Student: The target is an AsnC family protein, with this sequence: MKNTPWEKWEVDFLREVAATMPVEVIAEKLERTEKAVMTKATRIGAEVVSRLRGRRWTRAEVSLLDKFSAEEIAIATCRSIYSVRAMRYKLNKLNEERVGIRIN

The starting design is a 92-residue minibinder: MEEARRLLEEYARAIEEGDVEEAYRLYKRLAAAVRRSRAPEEDRRWFRRVAFNIWFFLRENPEDREMARRLAILLKAAFEILLEAYEEARRQ

Predicted structure:
Amino acid sequence: MKNTPWEKWEVDFLREVAATMPVEVIAEKLERTEKAVMTKATRIGAEVVSRLRGRRWTRAEVSLLDKFSAEEIAIATCRSIYSVRAMRYKLNKLNEERVGIRIN
Amino acid sequence: MEEARRLLEEYARAIEEGDVEEAYRLYKRLAAAVRRSRAPEEDRRWFRRVAFNIWFFLRENPEDREMARRLAILLKAAFEILLEAYEEARRQ
């Protein structure tokens, strides 16, 4: 992970995406820690999507689970594949208890 | 919503073709059209994030043509979900 001073293009990138891209994705793309990204965002006055608020599953996102692979959904929603698989499992358990039918 | 659908189809095609620069120009127009729509604000934001995430995947993974094609299909499904939210809001 980088510990070098922030380059101009990195700052410009962060300003452009902070409100729409989850901090973990920004950190991955810049090869910096999430803490470093959050610290820099605060210093430059960029608002970042809250992990807690931005990570709640919406009805729209849930509706995609039975139509697309975990990989497609993870990319489109900026979630880890593990988060997508966990939600799919949770929904499958609830449906099995309700109607005995599994959603993939 | 008619303008947004036209832009969606153009954007999806640019993603499938791997044209990163054209896709970003179309994304900006699509996002603006969605922002101006009368769909619920939460659904408009969600759709814009999905559309942006797909463009960013294309930018970072231009060689992965198969995933780009699959994500274009997902994009269209996400737009239909936005349309359903719009129609539901109109009925209520």

Where on the target does it sit?

Tutor: On a largely helical surface. The binder's third and fourth helices cover target A60, L64, F68, I75 and A76, and make polar contacts with target E61 and E72. Nothing here is measured in an assay; structures and binding effects alike are predictions.

Student: Does R38A/W46F make the binder less effective?

Tutor: No, it is predicted to be about equally effective. Binder position 38, in a loop, has no lasting target contact either way. In helix 3, F46 lies against target A60, E61 and L64 as tryptophan does, but cannot hydrogen-bond to E61. The starting design remains the parent sequence, the best so far, on which the next candidate is built.

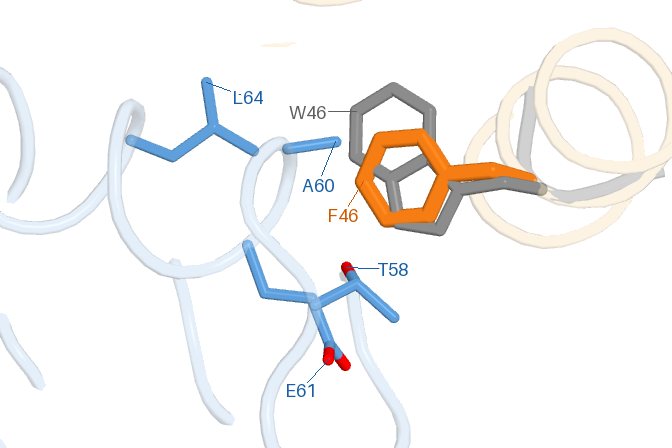
W46F is overlaid near target A60, E61 and L64, with the old side chain gray, the new one orange and target residues blue. In every panel, a dashed line is a polar contact in that particular model; only those that persist from model to model count as bonds in the text.

Student: Tell me whether K28Q raises binding.

Tutor: It doesn't; predicted binding is flat, so the substitution is dropped. Neither lysine nor glutamine at this helix 2 position steadily engages the target.

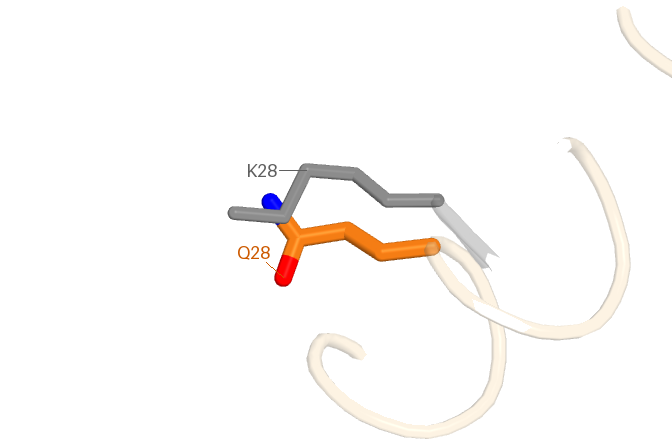
K28Q is shown with no target residue close enough to draw.

Student: True or false: relative to the parent sequence, W46F/I73A would favor binding.

Tutor: False; modelled binding is about the same. F46 keeps the same target neighbors, while the small A73 in helix 4 only grazes target F68, which isoleucine rests against. Binder F52 picks up target D12, and binder F56 leaves target K29. Neither substitution is kept.

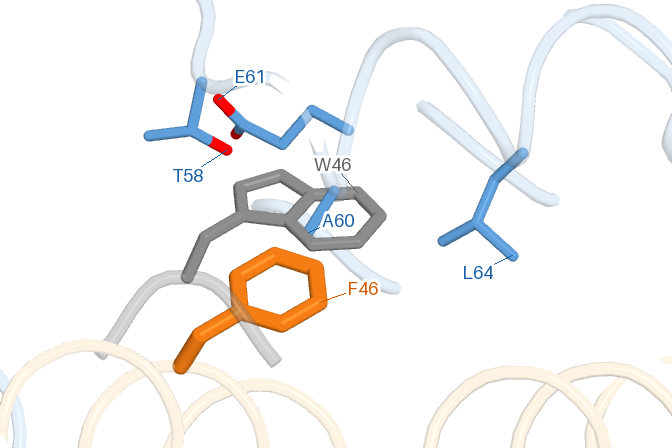
W46F is shown beside target T58, A60, E61 and L64.

Student: Should I worry about what F56L/I73V does to binding?

Tutor: No, it is predicted to enhance it greatly. In helix 3, F56 meets only target K29, whereas leucine also nestles against target W9 and F13. V73 retains target F68, and binder R45 and R49 gain contacts with target T20. Branched leucine may fit those aromatic rings better, though neither substitution can be credited alone. This candidate becomes the parent sequence.

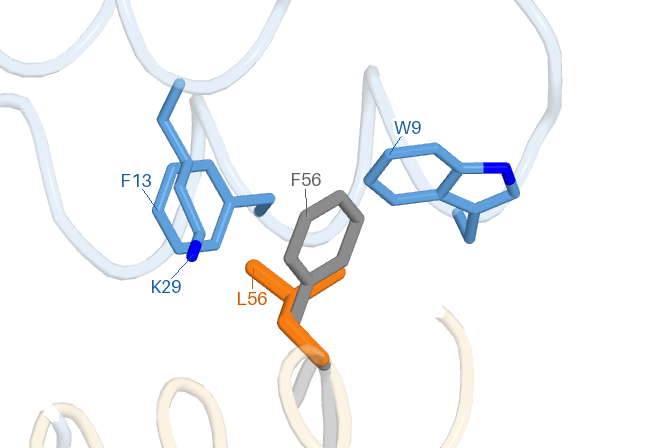
F56L is overlaid near target W9, F13 and K29.

Student: Does E42N/L74K render the binder less effective?

Tutor: Yes, far less in the prediction, so it is discarded. N42 in helix 3 gives up a glancing contact with target T58. In helix 4, L74 covers target F68, E72 and A76; lysine loses A76, and binder V73 slips off F68. Burying a charge there is plausibly costly, although the two substitutions aren't separated.

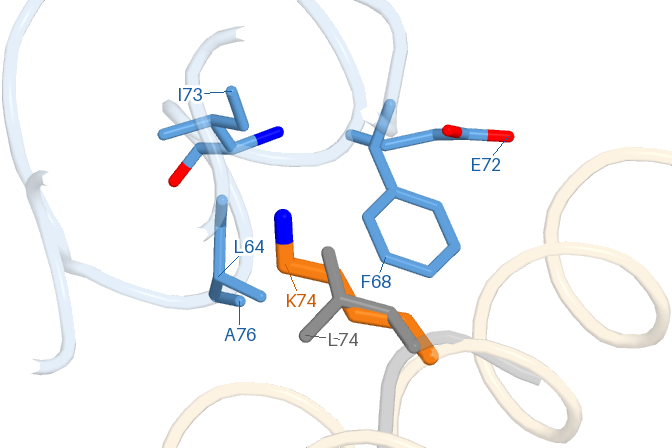
L74K is shown among target L64, F68, E72, I73 and A76.

Student: Does Y24K raise binding?

Tutor: It doesn't; it sharply lowers predicted binding. Y24, in helix 2, leans on target W9 and hydrogen-bonds to target D12. Lysine holds neither, and the binder shifts on the target. Tyrosine stays.

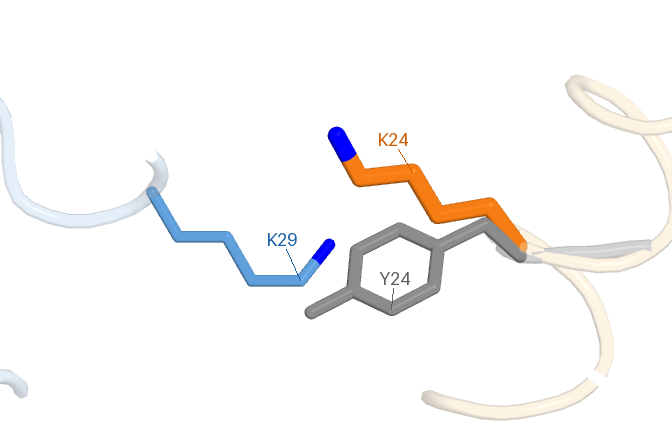
Y24K is overlaid with target K29 in view.

Student: True or false: Y24R would favor binding.

Tutor: False; it is expected to disfavor binding strongly and isn't kept. Arginine also loses target W9 and D12, and the salt bridge from binder R35 to target E16 disappears. A positive charge seems no substitute for tyrosine, even near an aspartate.

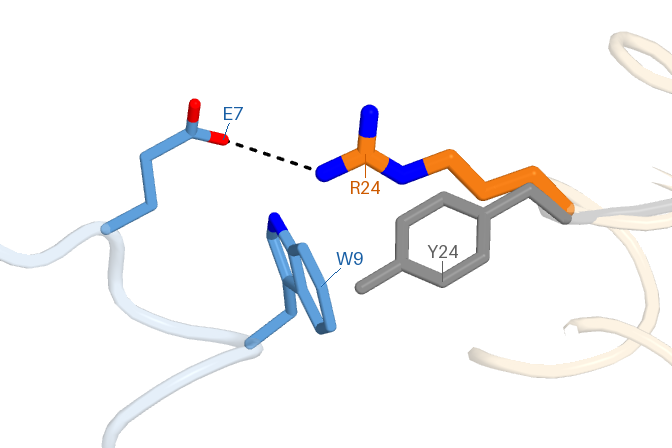
Y24R is overlaid near target E7 and W9.

Student: Is V50Y any cause for concern?

Tutor: No, it seems to leave predicted binding alone. V50 in helix 3 just brushes target A76, while tyrosine reaches target E61, L64, A76 and T77. However, binder W46 loses E61 and L64, and binder R49 loses its hydrogen bond to the backbone of target T20. The gains and losses may cancel, and valine stays.

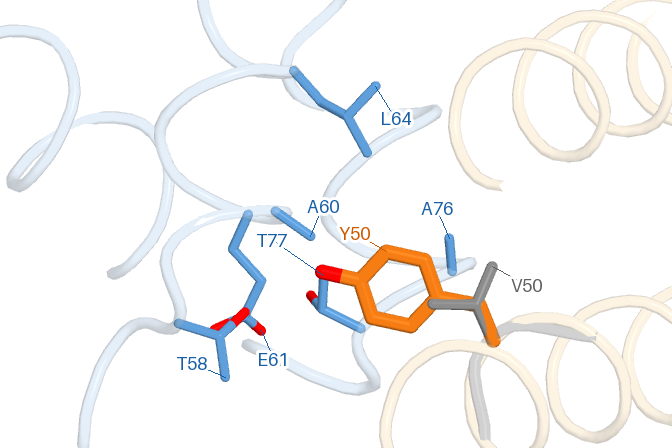
V50Y is shown among target E61, L64, A76 and T77.

Student: Is the binder less effective with M67G?

Tutor: Yes, computed binding is much weaker. M67 in helix 4 lies along target E71, E72 and I75. Glycine has no side chain to cover them, which probably explains the drop, and the hydrogen bond from binder R70 to target S69 goes too. Methionine is retained.

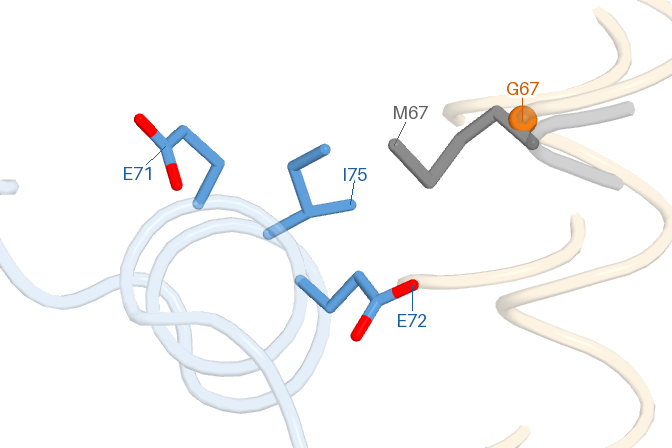
M67G is shown beside target E71, E72 and I75.

Student: Say whether R59N raises binding.

Tutor: It doesn't; predicted binding falls steeply, so arginine stays. R59 in helix 3 forms a salt bridge with target E7 and rests on target W9. Shorter, neutral asparagine does neither, and binder R45 and R49 lose contacts around target T20 and M21.

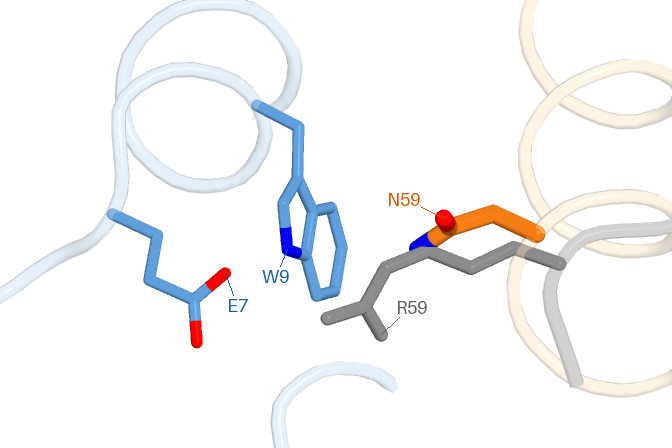
R59N is shown near target E7 and W9.

Student: True or false: Y24F would improve on the parent sequence.

Tutor: False; it is predicted to bind far worse and is set aside. Only the hydroxyl is removed, yet both the hydrogen bond to target D12 and the ring's contact with target W9 vanish. With lysine and arginine also faring badly, the position appears to need ring and hydroxyl together.

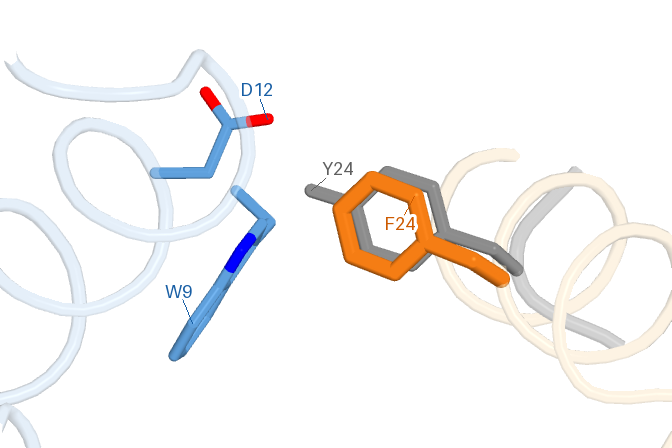
Y24F is shown near target W9 and D12.

Student: Should I be concerned about R35Q?

Tutor: Yes, binding is predicted to worsen greatly. Neutral glutamine in helix 2 cannot keep arginine's salt bridge with target E16, and binder Y24 lets go of target W9 and D12. The bridge may hold this helix in place, and new contacts elsewhere apparently don't compensate. Arginine is kept.

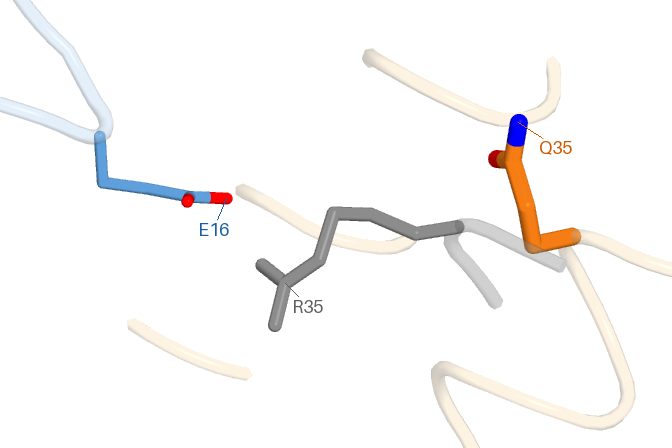
R35Q is shown near target E16.

Student: Does A32R make the binder less effective?

Tutor: No, it is about equally effective as modelled. Neither side chain at this helix 2 position makes a lasting target contact, so the added charge seems to find no partner. The parent sequence stands.

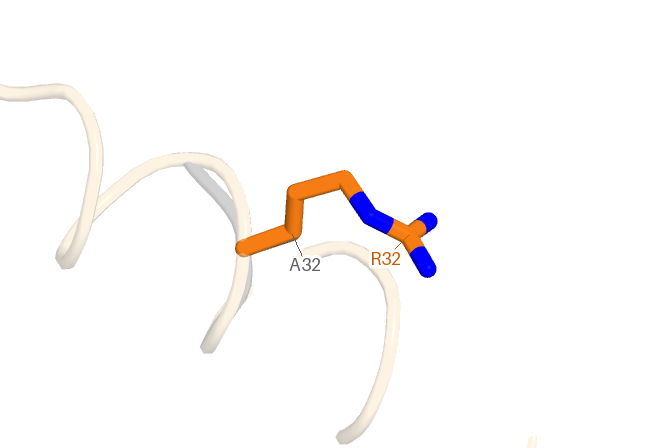
A32R is shown with no target residue near enough to draw.

Student: Would N53F/R59L raise binding?

Tutor: It wouldn't; expected binding is far lower, and both are dropped. In helix 3, F53 adds contacts with target F13, V17, M21 and T77, but forfeits asparagine's hydrogen bond to the backbone of target A76. L59 keeps target W9 without the bridge to target E7, and binder R49 loses its bridge to target E61. The lost polar pairings may outweigh the added packing, though this candidate can't apportion the blame.

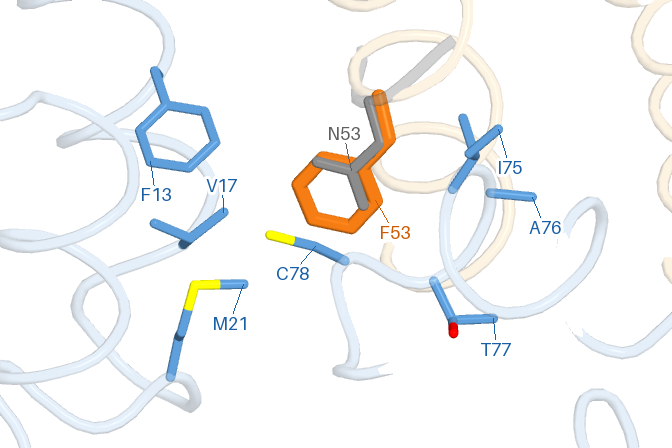
N53F is shown among target F13, V17, M21, A76, T77 and C78.

Student: True or false: W46F alone would favor binding.

Tutor: True, predicted binding improves, and this becomes the parent sequence. Both rings sit against target A60, E61 and L64, and binder I81 loses A60, so the contacts don't explain the gain. The earlier candidates containing W46F come out level, but each has a second substitution and a different parent sequence, whose W46 hydrogen-bonds to E61. Here there is no such bond to lose, which may matter.

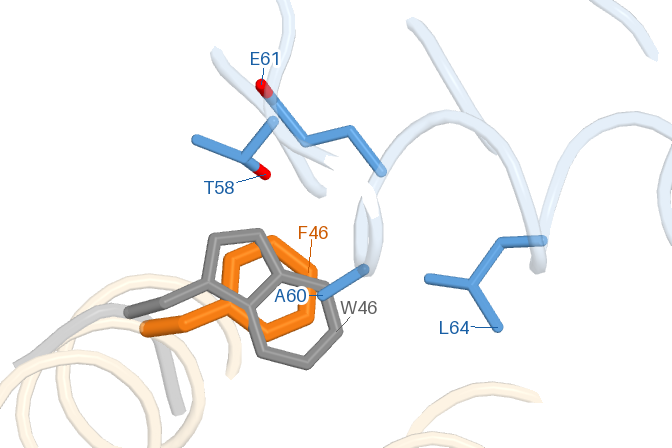
W46F is shown next to target T58, A60, E61 and L64.

Student: Need I worry about V50S?

Tutor: Yes, predicted binding is much worse, so valine stays. Both residues merely skim target A76, but binder R49 loses contacts with target T20, M21 and E61. The effect looks indirect: since tyrosine is tolerated, some nonpolar bulk here may support the neighboring side chains.

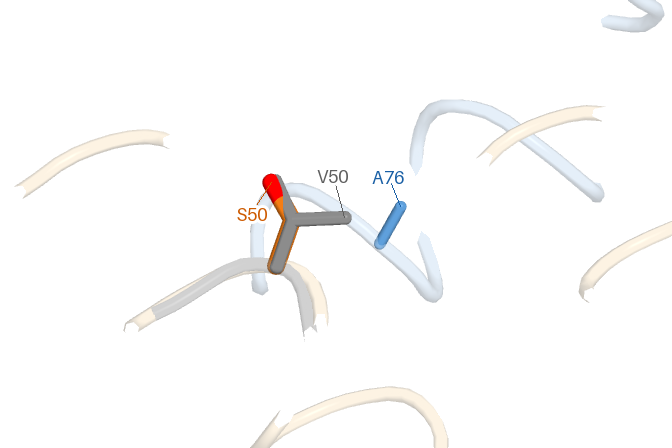
V50S is shown beside target A76.

Student: Does F52Y leave the binder less effective?

Tutor: Yes, it is predicted to be far less effective and isn't adopted. F52 in helix 3 fits against target D12, F13 and E16. Tyrosine meets target T20 instead, the binder moves, and binder Y24 loses target W9 and D12. The original spot may have no room for a hydroxyl.

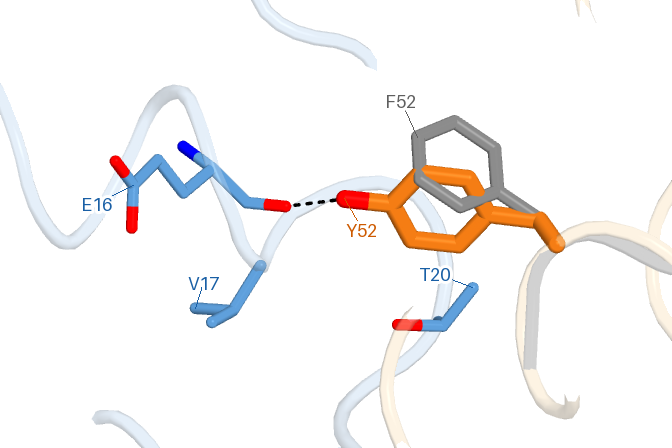
F52Y is overlaid near target E16, V17 and T20.

Student: Which design is best overall?

Tutor: The one carrying W46F/F56L/I73V, predicted to bind far better than the start: MEEARRLLEEYARAIEEGDVEEAYRLYKRLAAAVRRSRAPEEDRRFFRRVAFNIWLFLRENPEDREMARRLAVLLKAAFEILLEAYEEARRQ

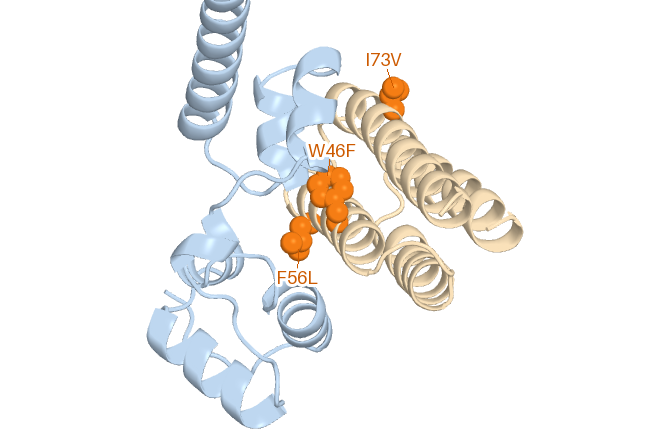
The final complex shows the target in pale blue and the binder in pale orange, with W46F/F56L/I73V as orange spheres.

Student: So what does this target want from a binder?

Tutor: The predictions favor nonpolar side chains over two patches. Binder F52, W55 and L56 cover the area around target W9 and F13. Binder F46, F57, M67, L71, V73 and L74 cover the surface formed by target A60, L64, F68, I75 and A76.

Around these, they favor specific polar partners: binder Y24 for target D12, binder R35 for target E16, binder R49 for target T20 and E61, binder N53 for the backbone of target A76, and binder R70 for target E72. Arginine is also preferred at binder position 59, though in the final design it holds only target W9. Several of these, including R49 and R70, rest on modelled contacts alone.

They argue against replacing the binder's Y24, neutralizing its R35 or R59, stripping M67 to glycine, putting serine at 50 or adding a hydroxyl at 52. Lysine at 74 and phenylalanine at 53 are suspect too, though each appears only with another substitution. Extra contacts seem to help little when they displace ones the binder already makes.